A methionine, flanked by nonpolar side chains on one side and a pair of arginines on the other, marked the middle of the binding site. The target was a predicted nucleic acid-binding protein with a PIN domain, from an unclassified Candidatus Kentron, and the binder was a nanobody.

Target sequence: MDIVIDASAILTVIVDEPERNRVIEITTGHSLVGPGSLPWEIGNAFSSMLKRHRLSLKDAQQGLSIFQSVPIRYLAVDLENAVSIAHANNLYAYDAYFLDCASRHAVPLLTLDRPLRRATERIGVHVLEI

Starting nanobody: QVQLAESGGGLVQAGGSLRLSCAASGRTGSIFAMGWFRQAPGKERDFVAGIGWIGGRTYYADSVKGRFTITRDNYKNTLYLQMDSLKPEDTAVYYCKGEYFGSSLLIVIDVWGQGTLVTVSS

This is the structural model for those sequences.
Amino acid sequence: MDIVIDASAILTVIVDEPERNRVIEITTGHSLVGPGSLPWEIGNAFSSMLKRHRLSLKDAQQGLSIFQSVPIRYLAVDLENAVSIAHANNLYAYDAYFLDCASRHAVPLLTLDRPLRRATERIGVHVLEI
Amino acid sequence: QVQLAESGGGLVQAGGSLRLSCAASGRTGSIFAMGWFRQAPGKERDFVAGIGWIGGRTYYADSVKGRFTITRDNYKNTLYLQMDSLKPEDTAVYYCKGEYFGSSLLIVIDVWGQGTLVTVSS
């Protein structure tokens, strides 16, 4: 079964946080999919941490290598629909790309973010909890 | 959505030790750094020590290097500051700071605890 994974959930796996094992458990035996914006969010997360001097470039490169080793299929999103979802649910478009991706392809969403979980439920998309 | 709660402040004699704790709750998986700051009466809030969540790099202000040790308990989502060889100059309100990603990884949010008072008497 395909699962749409949001950026925060995949980041947990990359940085070996306590939630990592639960994300791996939930996703084992499934295919990961997401919007094409997902790698850009991951890149920005590492850039933000580097700008704040919170990790070394070497550690960031290792994290990006781990991300690139995770097989993810990137699915098309409808920009107009994503913006409509964002407006209706008081989200920014970056979050709505995940909802459009999940809704359009009839795929559950895995997220750590409660506001995103609530929005997912409101639009009738199944949400997996960590 | 991250909340921070400090504890462990109090009165101690010069040369003594204290251990401050900062418990993080809420969306703690999005935290990528935490640290301690302090504010003495009539002064600005100054950096004391920080720790990055990835790689575990630690940072210290020169005035506390060698006397203070910052550590993280990943299991409890708790940050600690061990303060040894305390001096009257260390008297201040100590604040825990967390840095975390918002609903999107394009958004970074700073959060502060309420502070805990440390008084070092001579």
């Amino acid at each position: 079964m395909d699962i749409v994974i949001d950026a925060s959930a995949i980041l947990t796996v990359i940085v070996d946080e306590p939630e990592r094992n639960r994300v791996i458990e939930i996703t084992t035996g499934h295919s990961l999919v997401g919007p094409g914006s997902l790698p850009w969010e991951i890149g920005n997360a590492f850039s933000s941490m580097l700008k704040r001097h919170r990790l070394s470039l070497k550690d960031a490169q290792q994290g990006l290598s781990i991300f690139q080793s995770v097989p993810i299929r990137y699915l098309a999103v409808d920009l107009e629909n994503a913006v409509s979802i964002a407006h209706a649910n008081n989200l920014y478009a970056y979050d709505a790309y995940f909802l459009d991706c999940a809704s359009r392809h009839a795929v559950p969403l895995l997220t750590l973010d409660r506001p995103l979980r609530r929005a997912t439920e409101r639009i009738g998309v199944h949400v997996l909890e960590i | 959505q991250v909340q921070l709660a400090e504890s462990g402040g109090g009165l101690v004699q010069a040369g003594g030790s204290l251990r401050l704790s900062c418990a993080a709750s809420g969306r703690t998986g999005s935290i990528f750094a935490m640290g301690w700051f302090r504010q003495a009466p009539g002064k600005e809030r100054d950096f004391v020590a920080g720790i990055g969540w990835i790689g575990g790099r630690t940072y210290y202000a020169d005035s506390v290097k060698g006397r203070f040790t910052i550590t993280r308990d990943n299991y409890k989502n708790t940050l600690y500051l061990q303060m040894d060889s305390l001096k009257p100059e260390d008297t201040a309100v100590y604040y825990c700071k967390g840095e975390y990603f918002g609903s999107s990884l394009l958004i970074v949010i700073d959060v502060w605890g309420q502070g805990t008072l440390v008084t070092v008497s001579s």

All structures and binding changes came from a model's assessment of each variant's interface, not from measurement. Numbering runs sequentially along each chain, without an antibody scheme.

Leu105Ile, in the nanobody's CDR3, was predicted to diminish binding sharply. The leucine had nestled among target Ala7, Ser8, Leu11, Glu41, Ile42 and Ala45, its backbone hydrogen-bonded to Glu41 and Asn44. With isoleucine, the nanobody could not be placed reliably. Branching next to the backbone may fit this pocket between helices poorly.

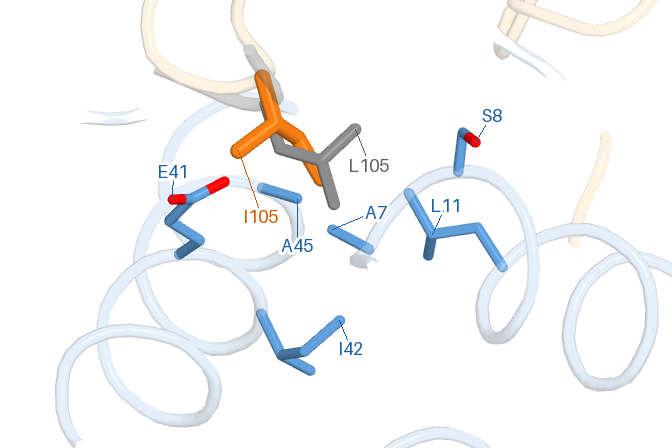
Leu105Ile, with the old side chain gray, the new one orange, and target residues including Leu11, Ile42 and Ala45 blue. Dashes in these pictures mark polar contacts in a single prediction; the description keeps to bonds found in a majority of the models.

Next door, Ser104Tyr was predicted to diminish binding greatly. The serine had hydrogen-bonded to target Glu41, and the variant gave no trustworthy complex, perhaps because the ring was too bulky for that spot.

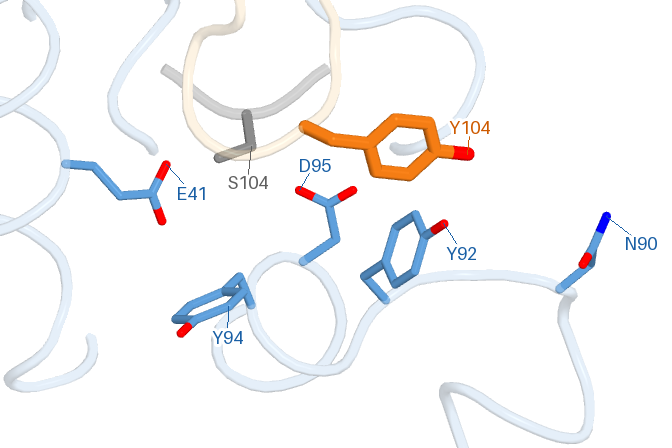
Ser104Tyr beside target Glu41, Tyr92, Tyr94 and Asp95.

In CDR2, Arg57Phe was predicted to boost binding. Both side chains lay against target Leu55, but phenylalanine is plausibly the better partner for a leucine, and it removed a positive charge near target Arg54. Binder Tyr59 switched its hydrogen bond from the target's His53 backbone to Arg54, while binder Leu105 lost its backbone bond to target Asn44. This design became the parent sequence.

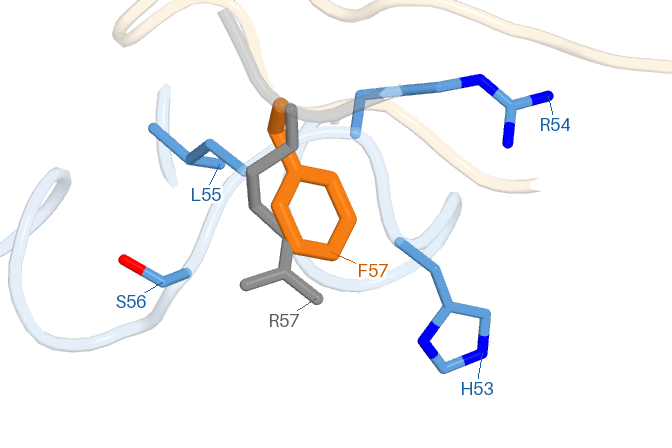
Arg57Phe with target His53, Arg54 and Leu55.

Ile54Ala, also in CDR2, left predicted binding about the same. Isoleucine had covered target Val15, Met49 and Leu55, whereas alanine made no lasting contact. Binder Trp53 now met target Val15, Phe46 and Met49, which may have compensated. The change was not kept.

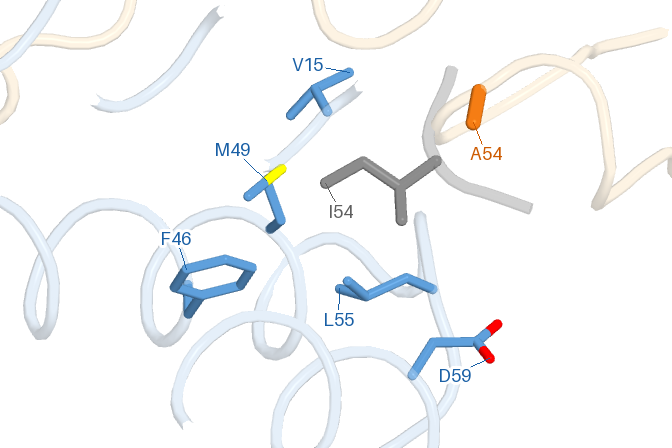
Ile54Ala facing target Val15, Phe46, Met49 and Leu55.

The CDR3 change Phe101Leu was predicted to diminish binding substantially. The ring had spanned target Leu11, Ala45 and Met49, and leucine reached only Ala45. Binder Tyr59 and Ser104 lost their hydrogen bonds, and binder Leu105 slipped off target Ser8 while regaining its bond to Asn44. This nonpolar surface seemed to need the ring's breadth.

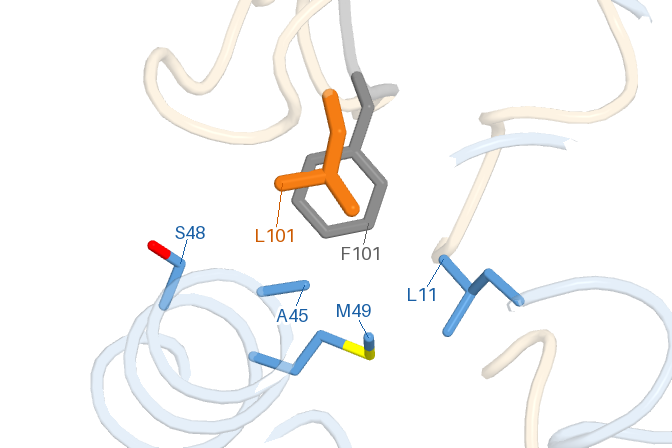
Phe101Leu against target Leu11, Ala45 and Met49.

Together, Ser104Thr + Ile107Phe in CDR3 were predicted to boost binding. Threonine traded serine's hydrogen bond with target Glu41 for contact with Tyr94, and phenylalanine rested on target Tyr92 as isoleucine had. The backbone bond from binder Leu105 to target Asn44 returned. Better packing against the tyrosines is a reasonable explanation, although neither change could be credited alone. Both entered the parent sequence.

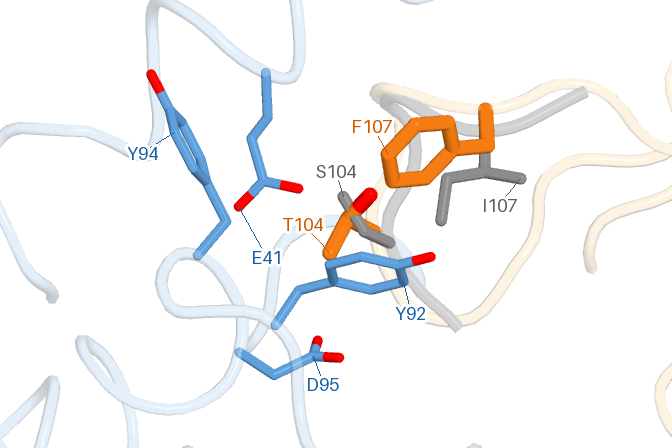
Ser104Thr + Ile107Phe with target Glu41, Tyr92 and Tyr94.

In CDR1, Phe32Glu was predicted to diminish binding markedly. Phenylalanine had lain across target Met49, Arg52 and Arg54. Glutamate still touched Met49 and formed a salt bridge with Arg52, but no longer reached Arg54. A complementary charge was apparently a poor substitute for an aromatic face, which can pack against both methionine and arginine.

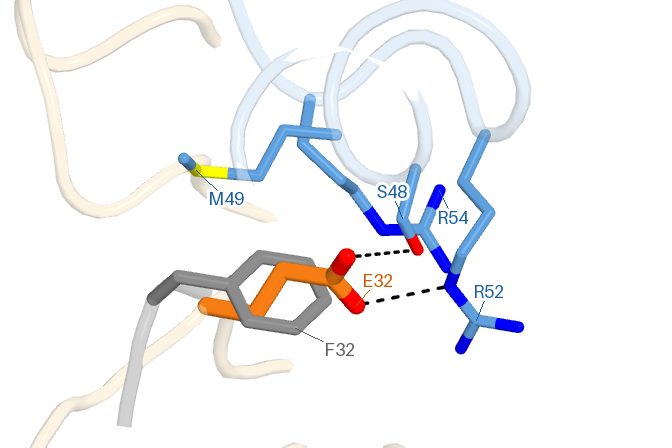
Phe32Glu among target Met49, Arg52 and Arg54.

Gly55Lys + Leu105Ile was predicted to diminish binding severely. The CDR2 glycine had only grazed target Asp59, while the leucine had filled its pocket, and the variant had no dependable placement. Leu105Ile had already been costly alone, so it probably sufficed here, leaving the lysine's effect unknown.

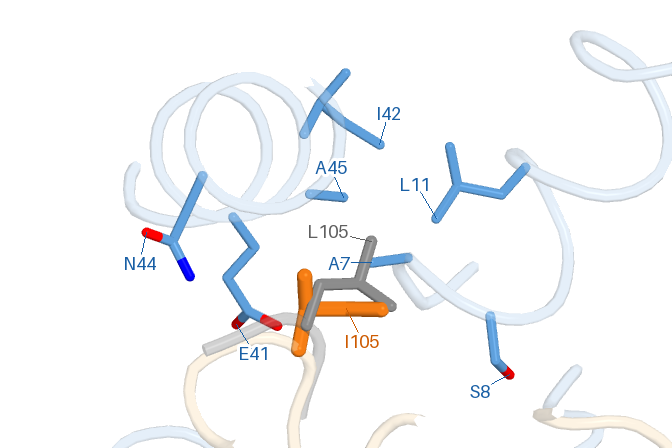
Leu105Ile from the paired change, with target Leu11, Glu41, Ile42 and Asn44.

The design carrying Leu105Phe was predicted to diminish binding by a wide margin. The ring kept contact with target Ala7, Ser8 and Leu11, and the backbone bond to Asn44 survived, but all contact with Glu41, Ile42 and Ala45 went. Binder Thr104 picked up target Tyr92. Phenylalanine seemed too large to settle against both walls of the pocket.

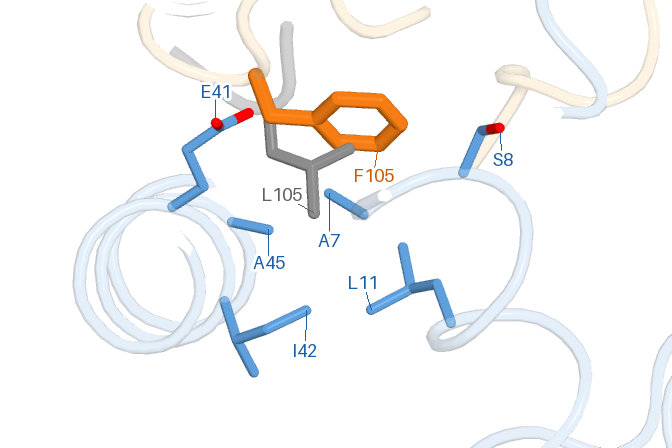
Leu105Phe among target Ala7, Ser8, Leu11, Glu41, Ile42 and Ala45.

Combining Gly52Tyr + Leu105His was predicted to diminish binding steeply. The CDR2 glycine had been at the edge of target Arg54, and the variant yielded no credible complex. A polar ring in the leucine's largely nonpolar pocket was the likelier cause, though crowding by the tyrosine could not be excluded.

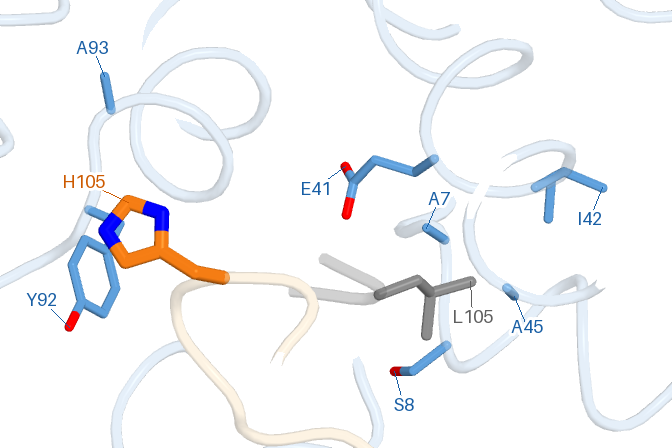
Leu105His, overlaid on the earlier design's pose, with target Ala7, Glu41, Ile42 and Ala45.

Phe32Arg was predicted to diminish binding strongly. With the ring gone from target Met49, Arg52 and Arg54, the nanobody's position became uncertain. Repulsion between arginines may have contributed, but since glutamate had also fared badly, loss of aromatic packing was the simpler reading.

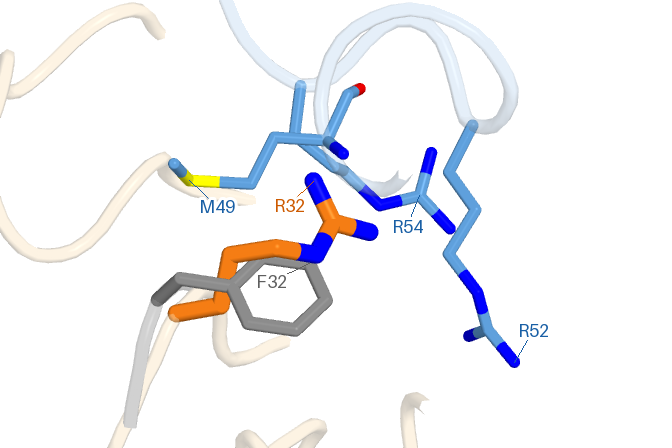
Phe32Arg, overlaid on the earlier design's pose, with target Met49, Arg52 and Arg54.

Ile54Ala, tried on the updated parent sequence, made little difference to predicted binding. The isoleucine's contacts with target Val15, Met49 and Leu55 vanished, as did the bond from binder Tyr59 to target Arg54. In possible compensation, binder Trp53 touched target Val15 and made a backbone-to-backbone hydrogen bond with Arg54, and the backbone of binder Gly29 bonded to target Glu19. Isoleucine stayed.

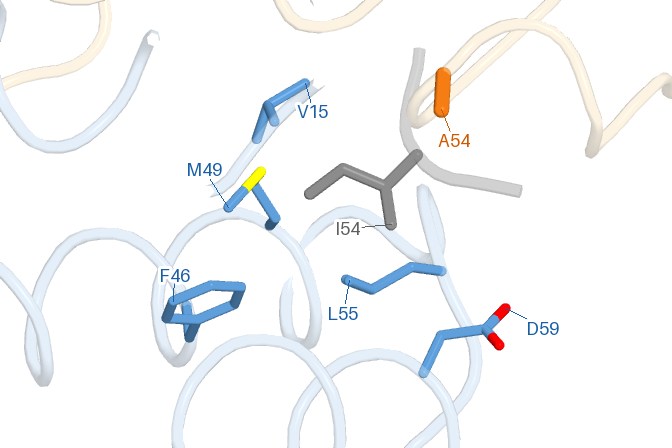
Ile54Ala in the updated parent sequence, near target Val15, Met49 and Leu55.

The pair Phe32Gln + Lys97Asn was predicted to diminish binding heavily. Binder Lys97, in CDR3, had sat near the like charges of target Arg52 and Arg54, so removing it might have eased repulsion, yet no reliable complex emerged. Losing the Phe32 ring would fit the earlier results, although the lysine change was never tested alone.

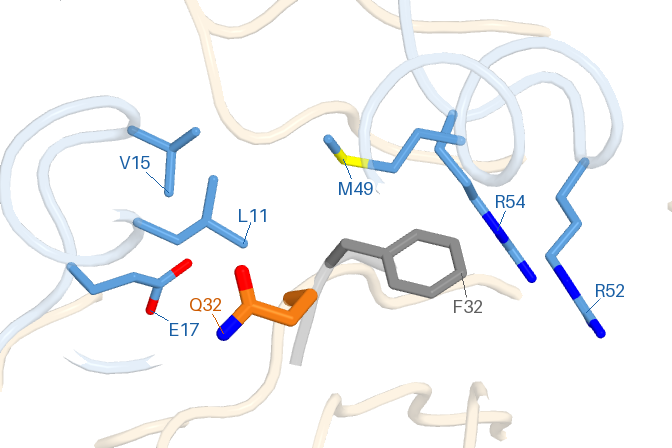
Phe32Gln with target residues including Met49, Arg52 and Arg54.

With Gly29Arg in CDR1, predicted binding was essentially unchanged. Glycine had merely brushed target Thr12 and Glu19. Arginine lay along Glu19 and Leu112, forming a salt bridge with the former and a hydrogen bond to the latter's backbone. These added contacts did not explain the flat result, and the change was dropped.

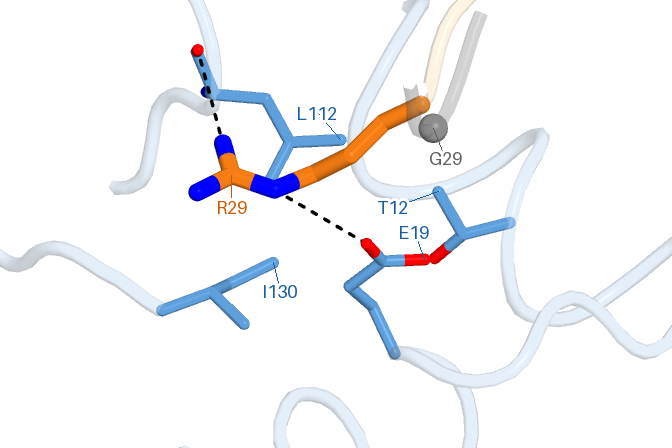
Gly29Arg near target Thr12, Glu19 and Leu112.

At the same position, Gly29Phe was predicted to boost binding. The ring settled against target Ser8, Glu19 and Leu112, covering surface that glycine had left open. Being stiffer and uncharged, it may have done so at less cost than arginine in lost motion and hydration. It joined the parent sequence.

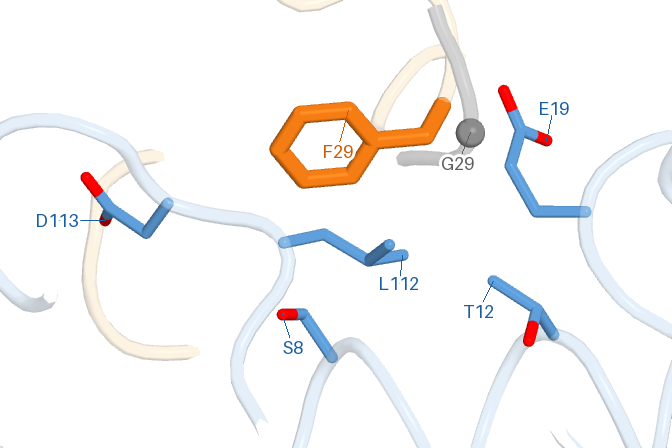
Gly29Phe against target Ser8, Glu19 and Leu112.

Tyr59Trp, in CDR2, was predicted to boost binding and was carried forward. Tyrosine had made little packing contact with target Arg54, whereas tryptophan lay against it. The broader indole presumably gave the arginine more aromatic surface to rest on.

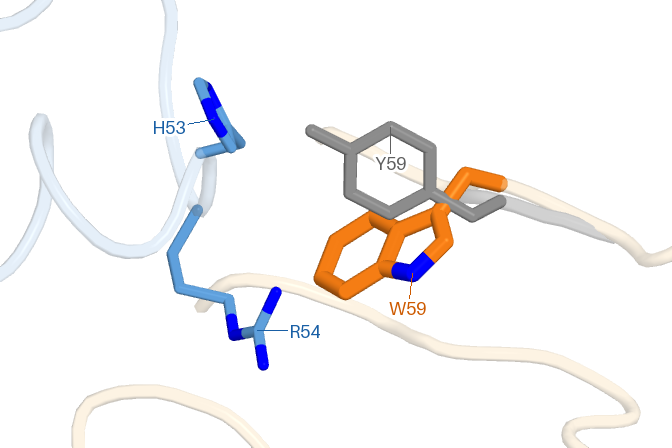
Tyr59Trp beside target His53 and Arg54.

The CDR1 change Arg27Gly was predicted to diminish binding. It removed a salt bridge with target Asp113, and glycine made no stable contact in its place. Binder Ile54, Phe101 and Leu106 gained interactions with target Asp59, Ser48 and Asn44 respectively, apparently too little to offset the loss.

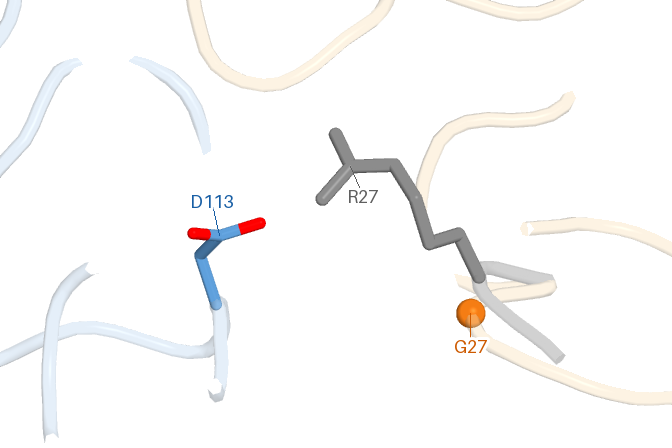
Arg27Gly opposite target Asp113.

Arg27Tyr + Leu106Phe was predicted to diminish binding. Tyrosine gave up the salt bridge and only skimmed target Leu112 and Asp113. In CDR3, phenylalanine kept the leucine's contacts with target Asn44 and Tyr94 and added Trp40 and Glu41. The missing salt bridge was a plausible cause, as with glycine, but Leu106Phe was not isolated.

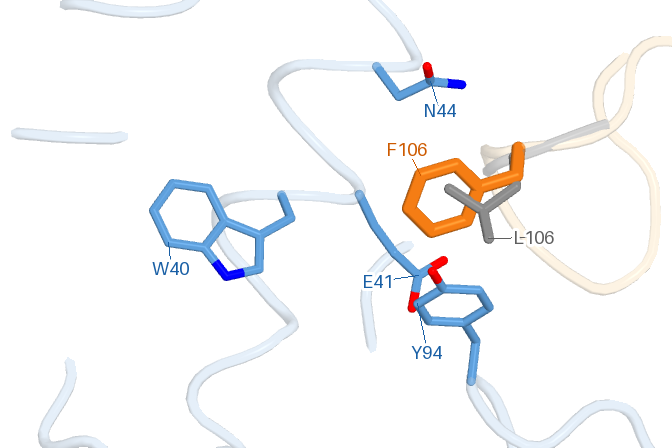
Leu106Phe with target Trp40, Glu41, Asn44 and Tyr94.

The best design overall carried Gly29Phe + Arg57Phe + Tyr59Trp + Ser104Thr + Ile107Phe. Its interface was modelled with confidence, and together these changes were predicted to boost binding greatly over the start.

Best sequence: QVQLAESGGGLVQAGGSLRLSCAASGRTFSIFAMGWFRQAPGKERDFVAGIGWIGGFTWYADSVKGRFTITRDNYKNTLYLQMDSLKPEDTAVYYCKGEYFGSTLLFVIDVWGQGTLVTVSS

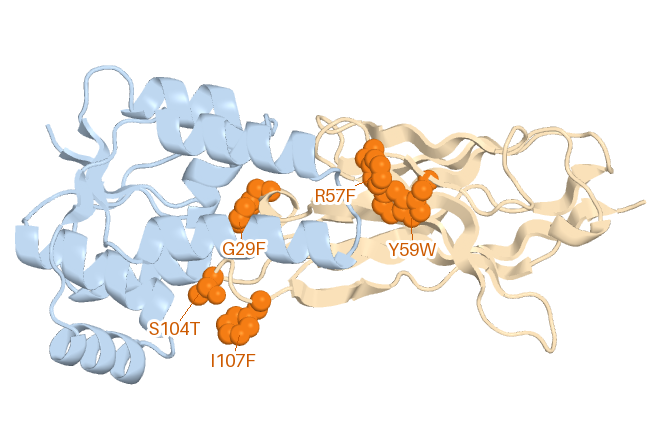
The whole final complex, with the target pale blue, the binder pale orange and the changed side chains as orange spheres.

The predictions favored a binder anchored by Leu105 in the pocket between the target's helices, with Phe101 and Phe32 around target Met49. Around that core they favored aromatic side chains at binder position 29, against target Leu112, and at 57 and 59, against target Leu55 and Arg54. Binder Thr104 and Phe107, as a pair, suited the target's tyrosines, and binder Arg27 was worth keeping opposite target Asp113, while position 54 tolerated alanine. The predictions argued against reshaping or enlarging Leu105, shrinking Phe101, putting tyrosine at 104, or replacing Phe32 with a charged side chain, even one able to form a salt bridge.